A tyrosine in a loop of the target, a thioesterase superfamily protein from Actinomycetes, lay among the side chains of a 92-residue minibinder, near an exposed target strand. All structures and outcomes described here came from computation, and none was measured.

Target sequence: MSNVFECEIQARLRDINLGGHVDNVEAIRILDEARILFLRYADVSPPAGPRPGLFGGLPDGVVDLVGSQRVDYHAEMRFAPFQPFLMRLWVQRIGGSSFTVATELRVARDHEPALVAATTLVLWDHATQASWPMSDDVRATFERYAGDPVVLRG

Starting binder sequence: GPPPTLTVSIRDKDGNPLMADMTRDYEERPIAMLLLDYNGDWVVVGVKVTVDDDGKVTVTVRVWINEEDVTDDVTIEIEIDDDGNVTVTVTV

Predicted structure:
Amino acid sequence: MSNVFECEIQARLRDINLGGHVDNVEAIRILDEARILFLRYADVSPPAGPRPGLFGGLPDGVVDLVGSQRVDYHAEMRFAPFQPFLMRLWVQRIGGSSFTVATELRVARDHEPALVAATTLVLWDHATQASWPMSDDVRATFERYAGDPVVLRG
Amino acid sequence: GPPPTLTVSIRDKDGNPLMADMTRDYEERPIAMLLLDYNGDWVVVGVKVTVDDDGKVTVTVRVWINEEDVTDDVTIEIEIDDDGNVTVTVTV
């Protein structure tokens, strides 16, 4: 069974609209934050090395660029003090230099997701000004988190 | 018996909780990643539990504030009880 990355993200009071809900723009920011945690912070192991996370093996000068993002909003994201949003992330597709991150956001652990997203990223090498073909070690790291594509309305 | 747990508590210097305590089965989910906003600062807390071949439990904690690793600048308390349950308290 492949792993699913989980993290908990607290909504800020300033993200809340007049009705006590996180609006759609702030929801996208929360999805972006979860993805940063997944890609840049997921492994807290202390080997001598550049960075934790799935991107720990990326050469300097290789970055991720968002190519596309699809988001379905299934339910209101009500604010509750001290109760973070529960995030589940995995990799639903791995290409040559691109990959797609699946993200689910839940208001509570036993609820259906309030948001479901698929975000496709391209690895880009600033030195060559071209996409960066994924190395075997980076691909193997992503494969540990492989999972089925999320179901989106479109 | 029940599987051993990891509990992570994040508090300010007055002892007030900044987020609900997180508890999980660390054999199934050995890495906990938490993100919160504290007074406009972006705070990330990561905890990893490792068990070696001899059964020794090792707990690694890292804390970032605004993308800067401040692990050595915050108070981190780690308790491991006789059943292997881990409690991590981070004071920001």
């Amino acid at each position: 069974m492949s792993n699913v990355f989980e993290c908990e993200i607290q909504a800020r009071l300033r993200d809340i609209n007049l009705g006590g809900h996180v609006d759609n723009v702030e929801a996208i920011r929360i999805l972006d934050e979860a993805r940063i945690l997944f890609l840049r912070y997921a492994d807290v192991s202390p080997p001598a090395g550049p960075r934790p996370g799935l991107f720990g093996g990326l050469p300097d000068g290789v970055v991720d660029l968002v190519g596309s993002q699809r988001v379905d909003y299934h339910a209101e994201m009500r604010f509750a003090p001290f109760q973070p949003f529960l995030m589940r992330l995995w990799v639903q597709r791995i290409g040559g230099s691109s990959f797609t991150v699946a993200t689910e956001l839940r208001v509570a652990r036993d609820h259906e997701p309030a948001l479901v997203a698929a975000t496709t990223l391209v690895l880009w090498d600033h030195a060559t000004q071209a996409s960066w073909p994924m190395s075997d070690d980076v691909r193997a790291t992503f494969e540990r988190y492989a999972g089925d594509p999320v179901v989106l309305r479109g | 018996g029940p599987p051993p747990t990891l509990t992570v508590s994040i508090r300010d210097k007055d002892g007030n909780p900044l987020m609900a305590d997180m508890t999980r089965d660390y054999e199934e989910r050995p890495i906990a990643m938490l993100l919160l906003d504290y007074n406009g600062d972006w705070v990330v807390v990561g905890v990893k539990v490792t068990v070696d071949d001899d059964g020794k439990v090792t707990v690694t904690v890292r804390v970032w504030i605004n993308e800067e690793d401040v692990t050595d600048d915050v108070t981190i308390e780690i308790e491991i009880d006789d059943d292997g349950n881990v409690t991590v308290t981070v004071t920001v």

The binder's third strand paired with the backbone of target Glu8 and Gln10, while binder Met33, Trp42, Val44 and Trp64 surrounded that tyrosine, Tyr41. Each candidate carried two binder edits and was compared with the parent sequence, the best design up to that point.

The first candidate combined p.Ala20Pro and p.Arg62Lys. Ala20 had shared a backbone hydrogen bond with target Phe82, and Arg62 had grazed target Val44. The pair seemed, in prediction, unfavorable to binding. Pro20 rested against Phe82 without the hydrogen bond, and Lys62 found no lasting partner. Proline has no amide hydrogen to donate, which may explain the cost.

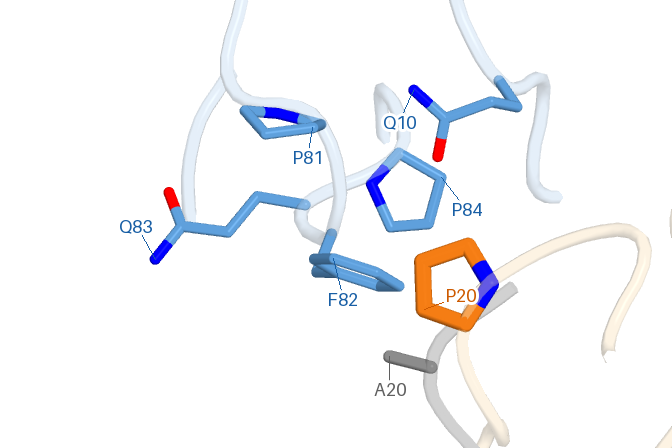
The p.Ala20Pro edit beside target Gln10 and Pro81 to Pro84, with the old side chain gray, the new one orange and target residues blue. Throughout, dashed lines are the polar contacts of just the one model drawn; a bond that most other predictions lack is treated as absent in the text.

Next came p.Leu36His and p.Thr60Leu. Leu36 had brushed target Gln10, and Thr60 had lain against target Pro46. Predicted binding deteriorated. His36 met target Arg12, Leu60 met target Val44 and Ser45, and the binder shifted. Binder Ala20 and Met33 lost their backbone bonds, and new contacts, including a backbone bond from binder Leu34 to target Glu8, apparently did not compensate.

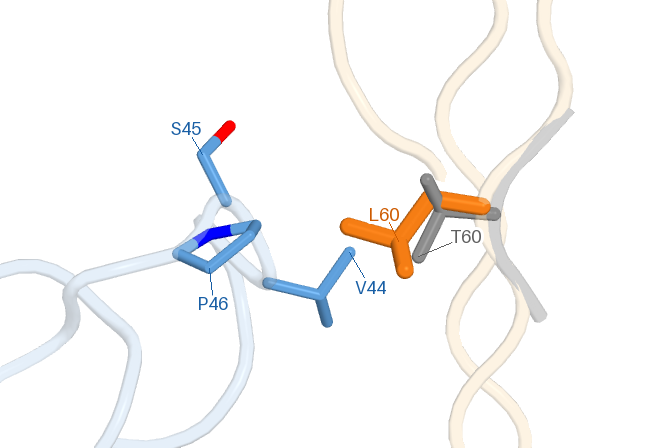
The p.Thr60Leu edit with target Val44, Ser45 and Pro46.

The third candidate carried p.Leu35Pro and p.Lys48Met. Leu35 had bonded to the backbone of target Glu8 and Gln10 and touched Ile9 and Glu33. Lys48 had formed a salt bridge with target Asp43 and touched Val44. In the model, the complex formed far less readily, with no reliable placement of the binder. Proline interrupts strand pairing and methionine cannot form a salt bridge, so either could have been responsible.

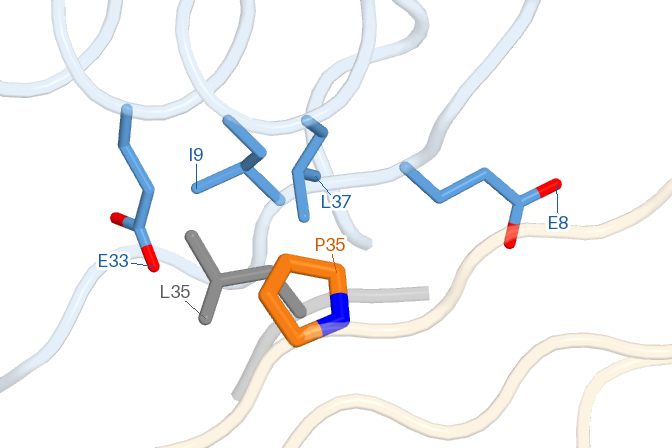
The p.Leu35Pro edit with target Glu8, Ile9, Glu33 and Leu37.

Another candidate paired p.Leu18Lys with p.Thr60Asn. Leu18 had made a backbone hydrogen bond to target Gln10, and Thr60 had contacted target Pro46. With both edits, the binder was expected to track the parent sequence closely, so the parent stayed. Asn60 still reached Pro46, but Lys18 had no stable contact and binder Leu34 left target Glu8. The lost contacts probably mattered little.

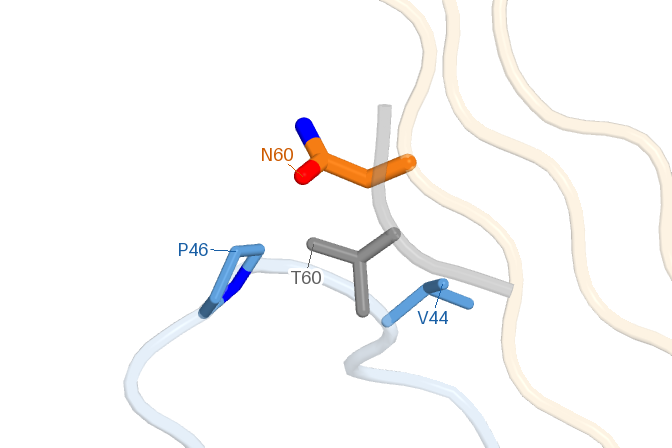
The p.Thr60Asn edit with target Val44 and Pro46.

The edits p.Asp37Trp and p.Val44Ser followed. Binder Asp37 had formed a salt bridge with target Arg12, and binder Val44 had nestled against target Leu37 and Tyr41. Together they appeared highly unfavorable to predicted binding, and no dependable complex emerged. Losing a charge pair while putting a hydroxyl against a hydrophobic patch plausibly weakened both places.

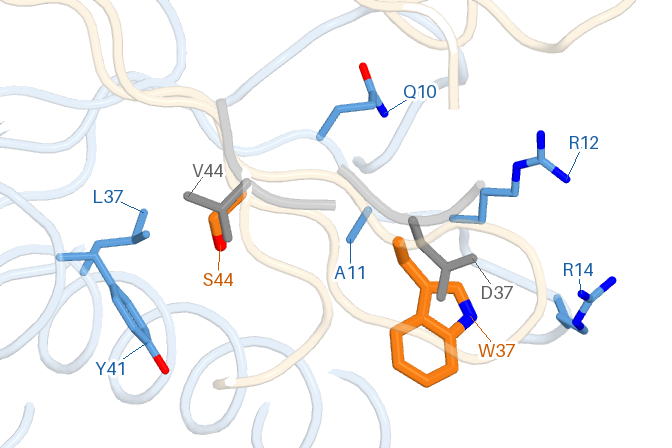
The p.Asp37Trp and p.Val44Ser edits with target Gln10, Arg12, Arg14, Leu37 and Tyr41.

The sixth candidate contained p.Arg29Asp and p.Trp64Phe. Arg29 had paired with the negative charge of target Glu6, close to the positive target Arg109, and Trp64 had leaned on target Tyr41. Modelled binding deteriorated sharply, leaving the binder's position uncertain. Aspartate may have been repelled by Glu6, and the smaller ring may have covered Tyr41 less well.

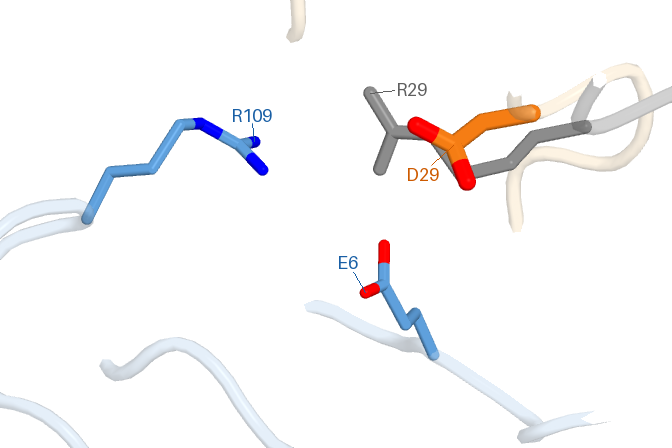
The p.Arg29Asp edit with target Glu6 and Arg109.

Then p.Met19Arg was tested with p.Lys48Phe. Met19 had touched target Gln10 and Pro84, and Lys48 had bridged to target Asp43. Upon these edits, the complex was predicted to form much less readily, and no convincing arrangement was found. The missing salt bridge or a charge placed against Pro84 could each account for this.

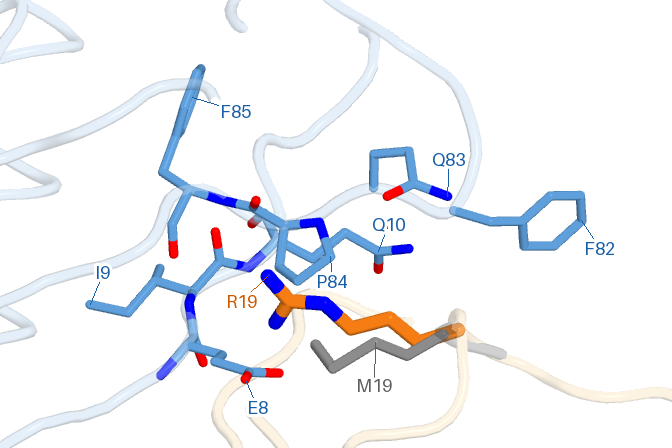
The p.Met19Arg variant laid onto the parent's pose, with target Gln10, Phe82 and Pro84.

The eighth candidate joined p.Arg29Ile to p.Met33Phe. Arg29 had bridged to target Glu6, while Met33 had fitted among target Phe5, Cys7 and Tyr41 and bonded to the Glu8 backbone. This binder was expected to fall far short of the parent sequence, and it could not be docked with confidence. Isoleucine offers Glu6 no polar partner, and a rigid ring may fit less easily than flexible methionine.

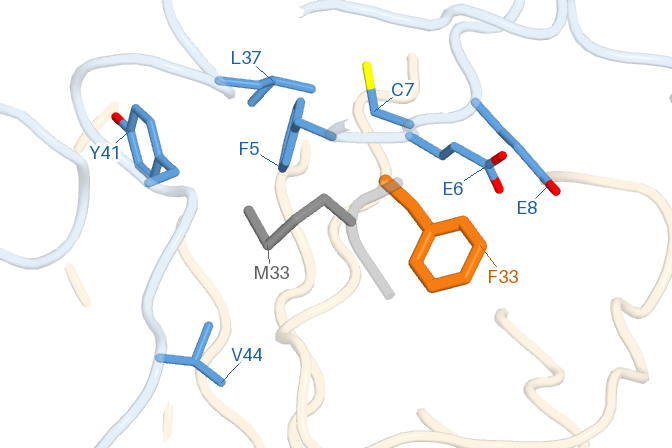
The p.Met33Phe variant laid onto the parent's pose, with target Phe5, Cys7, Glu8 and Tyr41.

In the ninth, p.Lys48Phe accompanied p.Arg62Lys. Lys48 had engaged target Asp43 and Val44, which Arg62 only skimmed. The combination seemed strongly unfavorable to computed binding and gave no trustworthy complex. Since Arg62 had made so little contact, suspicion fell mainly on the loss of the Lys48 charge.

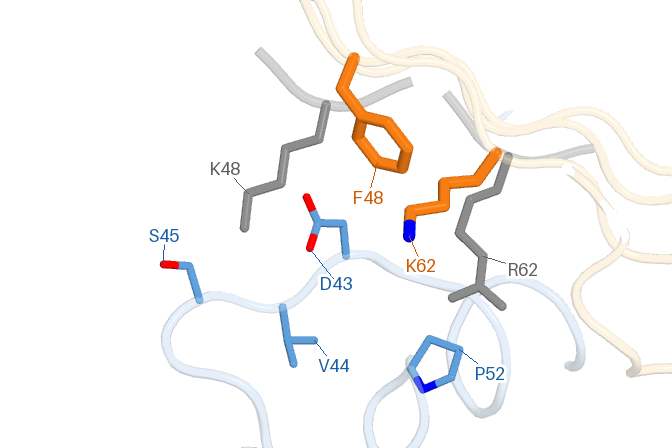
The p.Lys48Phe and p.Arg62Lys edits with target Asp43, Val44, Ser45 and Pro52.

The tenth candidate introduced p.Met22Gln and p.Arg29Gln. Met22 had lain against target Glu8, and Arg29 had bridged to target Glu6 near Arg109. Predicted binding improved, and this became the parent sequence. Gln22 touched target Pro84 as well as Glu8, and Gln29 hydrogen-bonded to Glu6. Elsewhere, binder Asp37 gained a backbone hydrogen bond to target Gln10. Unlike aspartate or isoleucine, glutamine can donate a hydrogen bond to Glu6, and it probably also relieved repulsion from Arg109, although either edit may have supplied the gain.

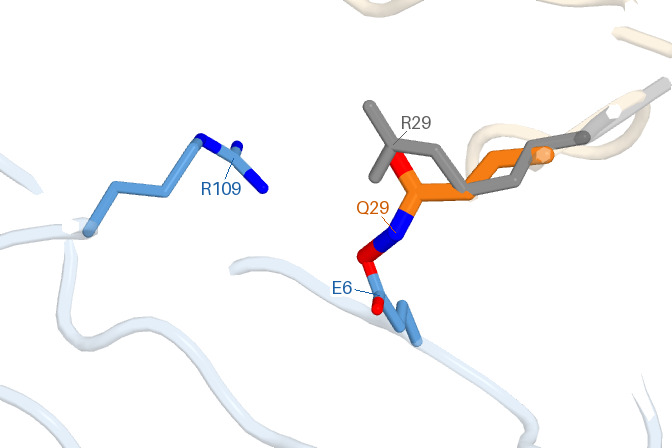
The p.Arg29Gln edit with target Glu6 and Arg109.

This parent received p.Gln22Leu and p.Arg62Trp. Gln22 had contacted target Glu8 and Pro84, and Arg62 now rested on target Val44. The modelled complex formed far less readily. Leu22 kept only Glu8, Trp62 had no consistent partner, and binder Trp42 lost its contact with target Tyr41 and a hydrogen bond to target Glu33. The bulky new ring may have unsettled the packing around it.

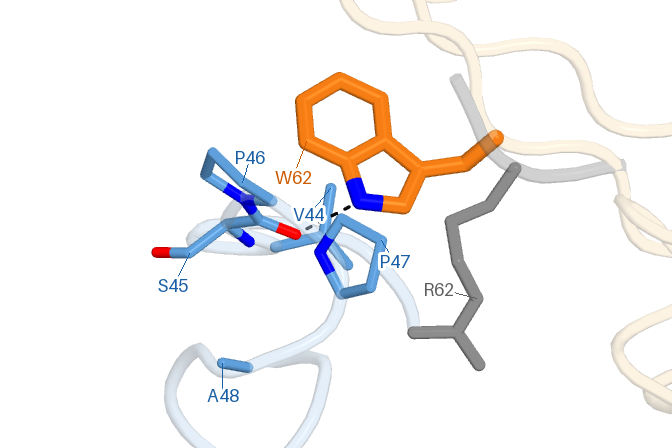
The p.Arg62Trp edit with target Val44 to Ala48.

The twelfth candidate had p.Leu35Ile and p.Leu36Arg. Leu35 had paired with the target strand and touched target Ile9 and Glu33, while Leu36 had lain against target Gln10. With these included, the binder was predicted to underperform the parent sequence badly, and its placement became unreliable. Isoleucine branches closer to the backbone and may have fitted poorly, or Arg36 may have been repelled by target Arg12.

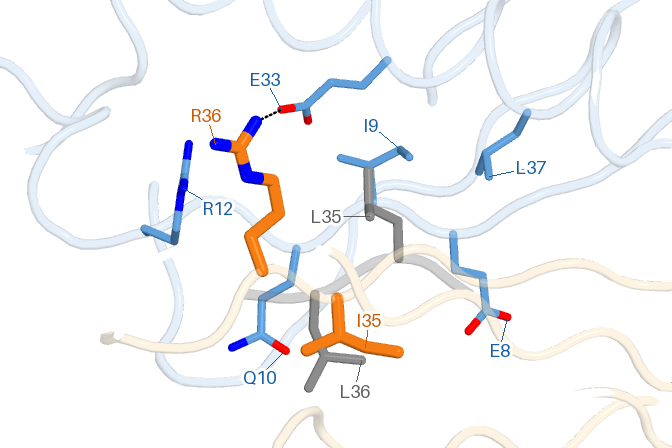
The p.Leu35Ile and p.Leu36Arg edits with target Ile9, Gln10, Arg12 and Glu33.

Next, p.Met33Phe was combined with p.Asp37His. Met33 had sat among target Phe5, Cys7, Leu37, Tyr41 and Ala42. Asp37 had bridged to target Arg12 and Arg14 and bonded to Gln10. The edits seemed unfavorable to modelled binding. Phe33 kept most of its neighbors and the backbone bond to target Glu8, so a ring could be accommodated. His37 touched Arg12 and hydrogen-bonded to target Glu33, but the salt bridges were gone, perhaps the greater loss.

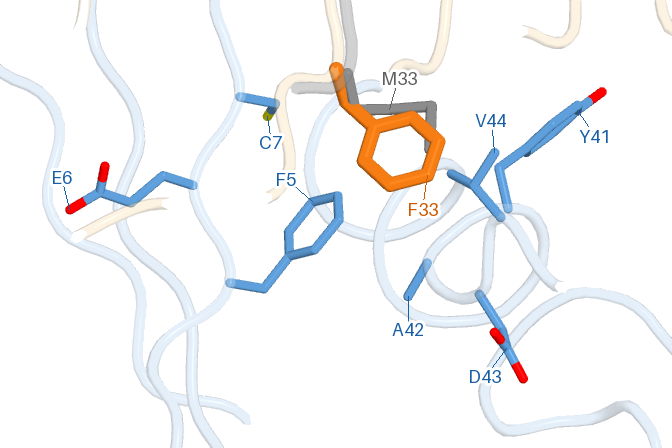
The p.Met33Phe edit with target Phe5, Cys7, Tyr41, Ala42 and Val44.

The fourteenth candidate brought p.Leu36Phe and p.Glu67Ile. Leu36 had contacted target Gln10, and Glu67 had only brushed target Arg40 and Tyr41. Computed binding deteriorated. Phe36 scarcely reached Gln10, and Ile67 merely grazed Tyr41. Binder Met19 and Asp37 also lost their contacts with Gln10, and Asp37 its bridge to target Arg14, suggesting that the ring disturbed its neighbors.

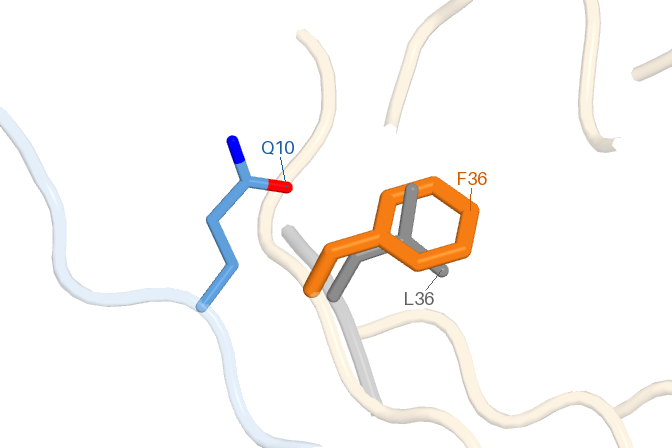
The p.Leu36Phe edit with target Gln10.

The following pair was p.Ala20Asn and p.Val44Leu. Ala20 had touched target Phe82 and bonded to its backbone, and binder Val44 had met target Leu37 and Tyr41. Upon these edits, the complex was predicted to form more readily, and the candidate became the parent sequence. Asn20 kept both Phe82 contacts and added a hydrogen bond to target Gln83. Leu44 kept the same partners, perhaps filling the space more fully, and binder Leu35 now reached target Leu37. These gains apparently outweighed a few lost contacts with target Gln10 and Glu33, though neither edit was tested alone.

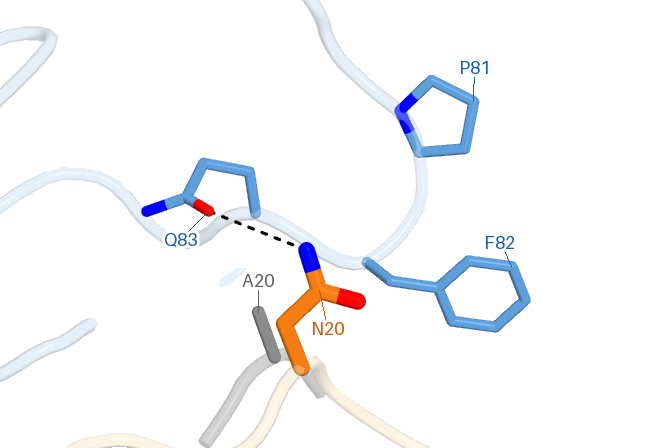
The p.Ala20Asn edit with target Pro81, Phe82 and Gln83.

Into that parent went p.Met33Val and p.Leu35Ala. Both old residues had paired with the target strand, with Met33 touching target Phe5, Cys7 and Tyr41, and Leu35 touching target Ile9, Glu33 and Leu37. The resulting binder was expected to trail the parent sequence by a wide margin, and no credible complex was obtained. Shortening both side chains probably left the center of the interface underfilled.

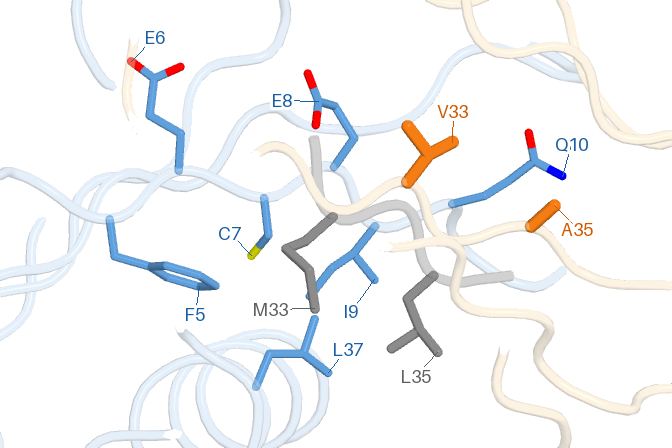
The p.Met33Val and p.Leu35Ala variant laid onto the parent's pose, with target Phe5, Cys7, Ile9 and Leu37.

Another candidate held p.Asn20Arg and p.Asp37Leu. Asn20 had bonded to target Phe82 and Gln83, and Asp37 had bridged to target Arg12. The pair seemed very unfavorable to predicted binding. Arg20 kept the Phe82 contacts and traded the Gln83 hydrogen bond for one to the backbone of target Pro81. The binder's new Leu37 touched Arg12 but could not balance its charge, which was the likelier problem.

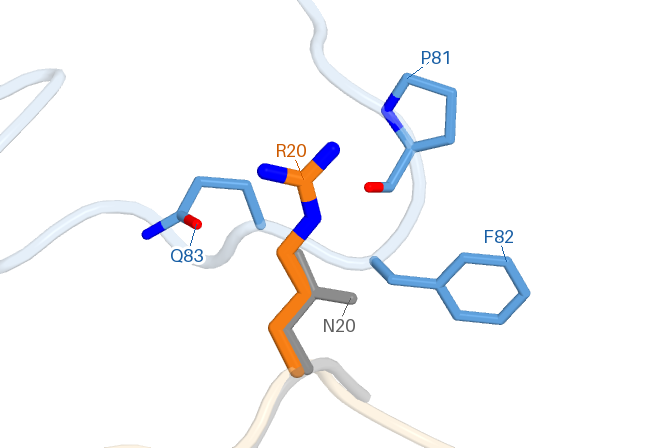
The p.Asn20Arg edit with target Pro81, Phe82 and Gln83.

The eighteenth candidate combined p.Asn20Gly and p.Lys48Leu. Asn20 had engaged target Phe82 and Gln83, while Lys48 had bridged to target Asp43 and hydrogen-bonded to Ser45. Modelled binding deteriorated greatly. Gly20 retained only the backbone bond to Phe82, Leu48 simply rested on target Ser45 and Pro46, and binder Trp42 left target Leu37 and Tyr41 for Arg12. Removing polar side-chain contacts at both positions may have loosened the whole fit.

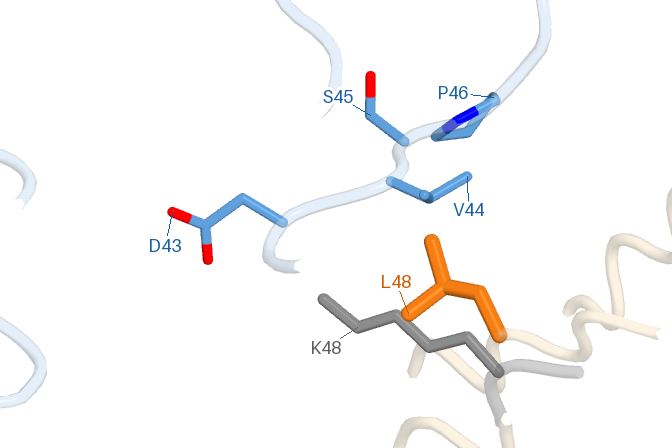
The p.Lys48Leu edit with target Asp43, Val44, Ser45 and Pro46.

The best design was therefore the fifteenth candidate, carrying p.Ala20Asn, p.Met22Gln, p.Arg29Gln and p.Val44Leu. It was predicted to bind far better than the starting binder, through a confidently modelled interface.

Final binder sequence: GPPPTLTVSIRDKDGNPLMNDQTRDYEEQPIAMLLLDYNGDWVLVGVKVTVDDDGKVTVTVRVWINEEDVTDDVTIEIEIDDDGNVTVTVTV

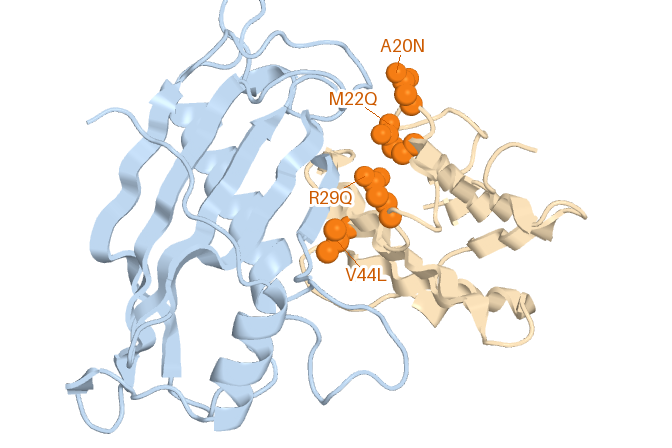
The final complex, with the target pale blue, the binder pale orange and side chains that differ from the start shown as orange spheres.

Because the edits came in pairs, the preference at any single position remained an inference. Overall, the predictions favored a binder strand paired with target Glu8 and Gln10, with Met33 and Leu35 filling the hydrophobic surface beside it, and binder Trp42, Leu44 and Trp64 gathered around target Tyr41. They favored matched charges on either side, with binder Asp37 facing target Arg12 and binder Lys48 facing target Asp43. Neutral amides suited the margins: binder Asn20 at target Phe82 and Gln83, Gln22 at target Pro84, and Gln29 at target Glu6, near Arg109. The predictions disfavored proline where the backbone had to form hydrogen bonds, smaller side chains in the hydrophobic center, and uncharged replacements for binder Asp37 or Lys48. Every candidate that replaced binder Leu36 or Arg62 also scored below its parent, so the predictions favored leaving both in place.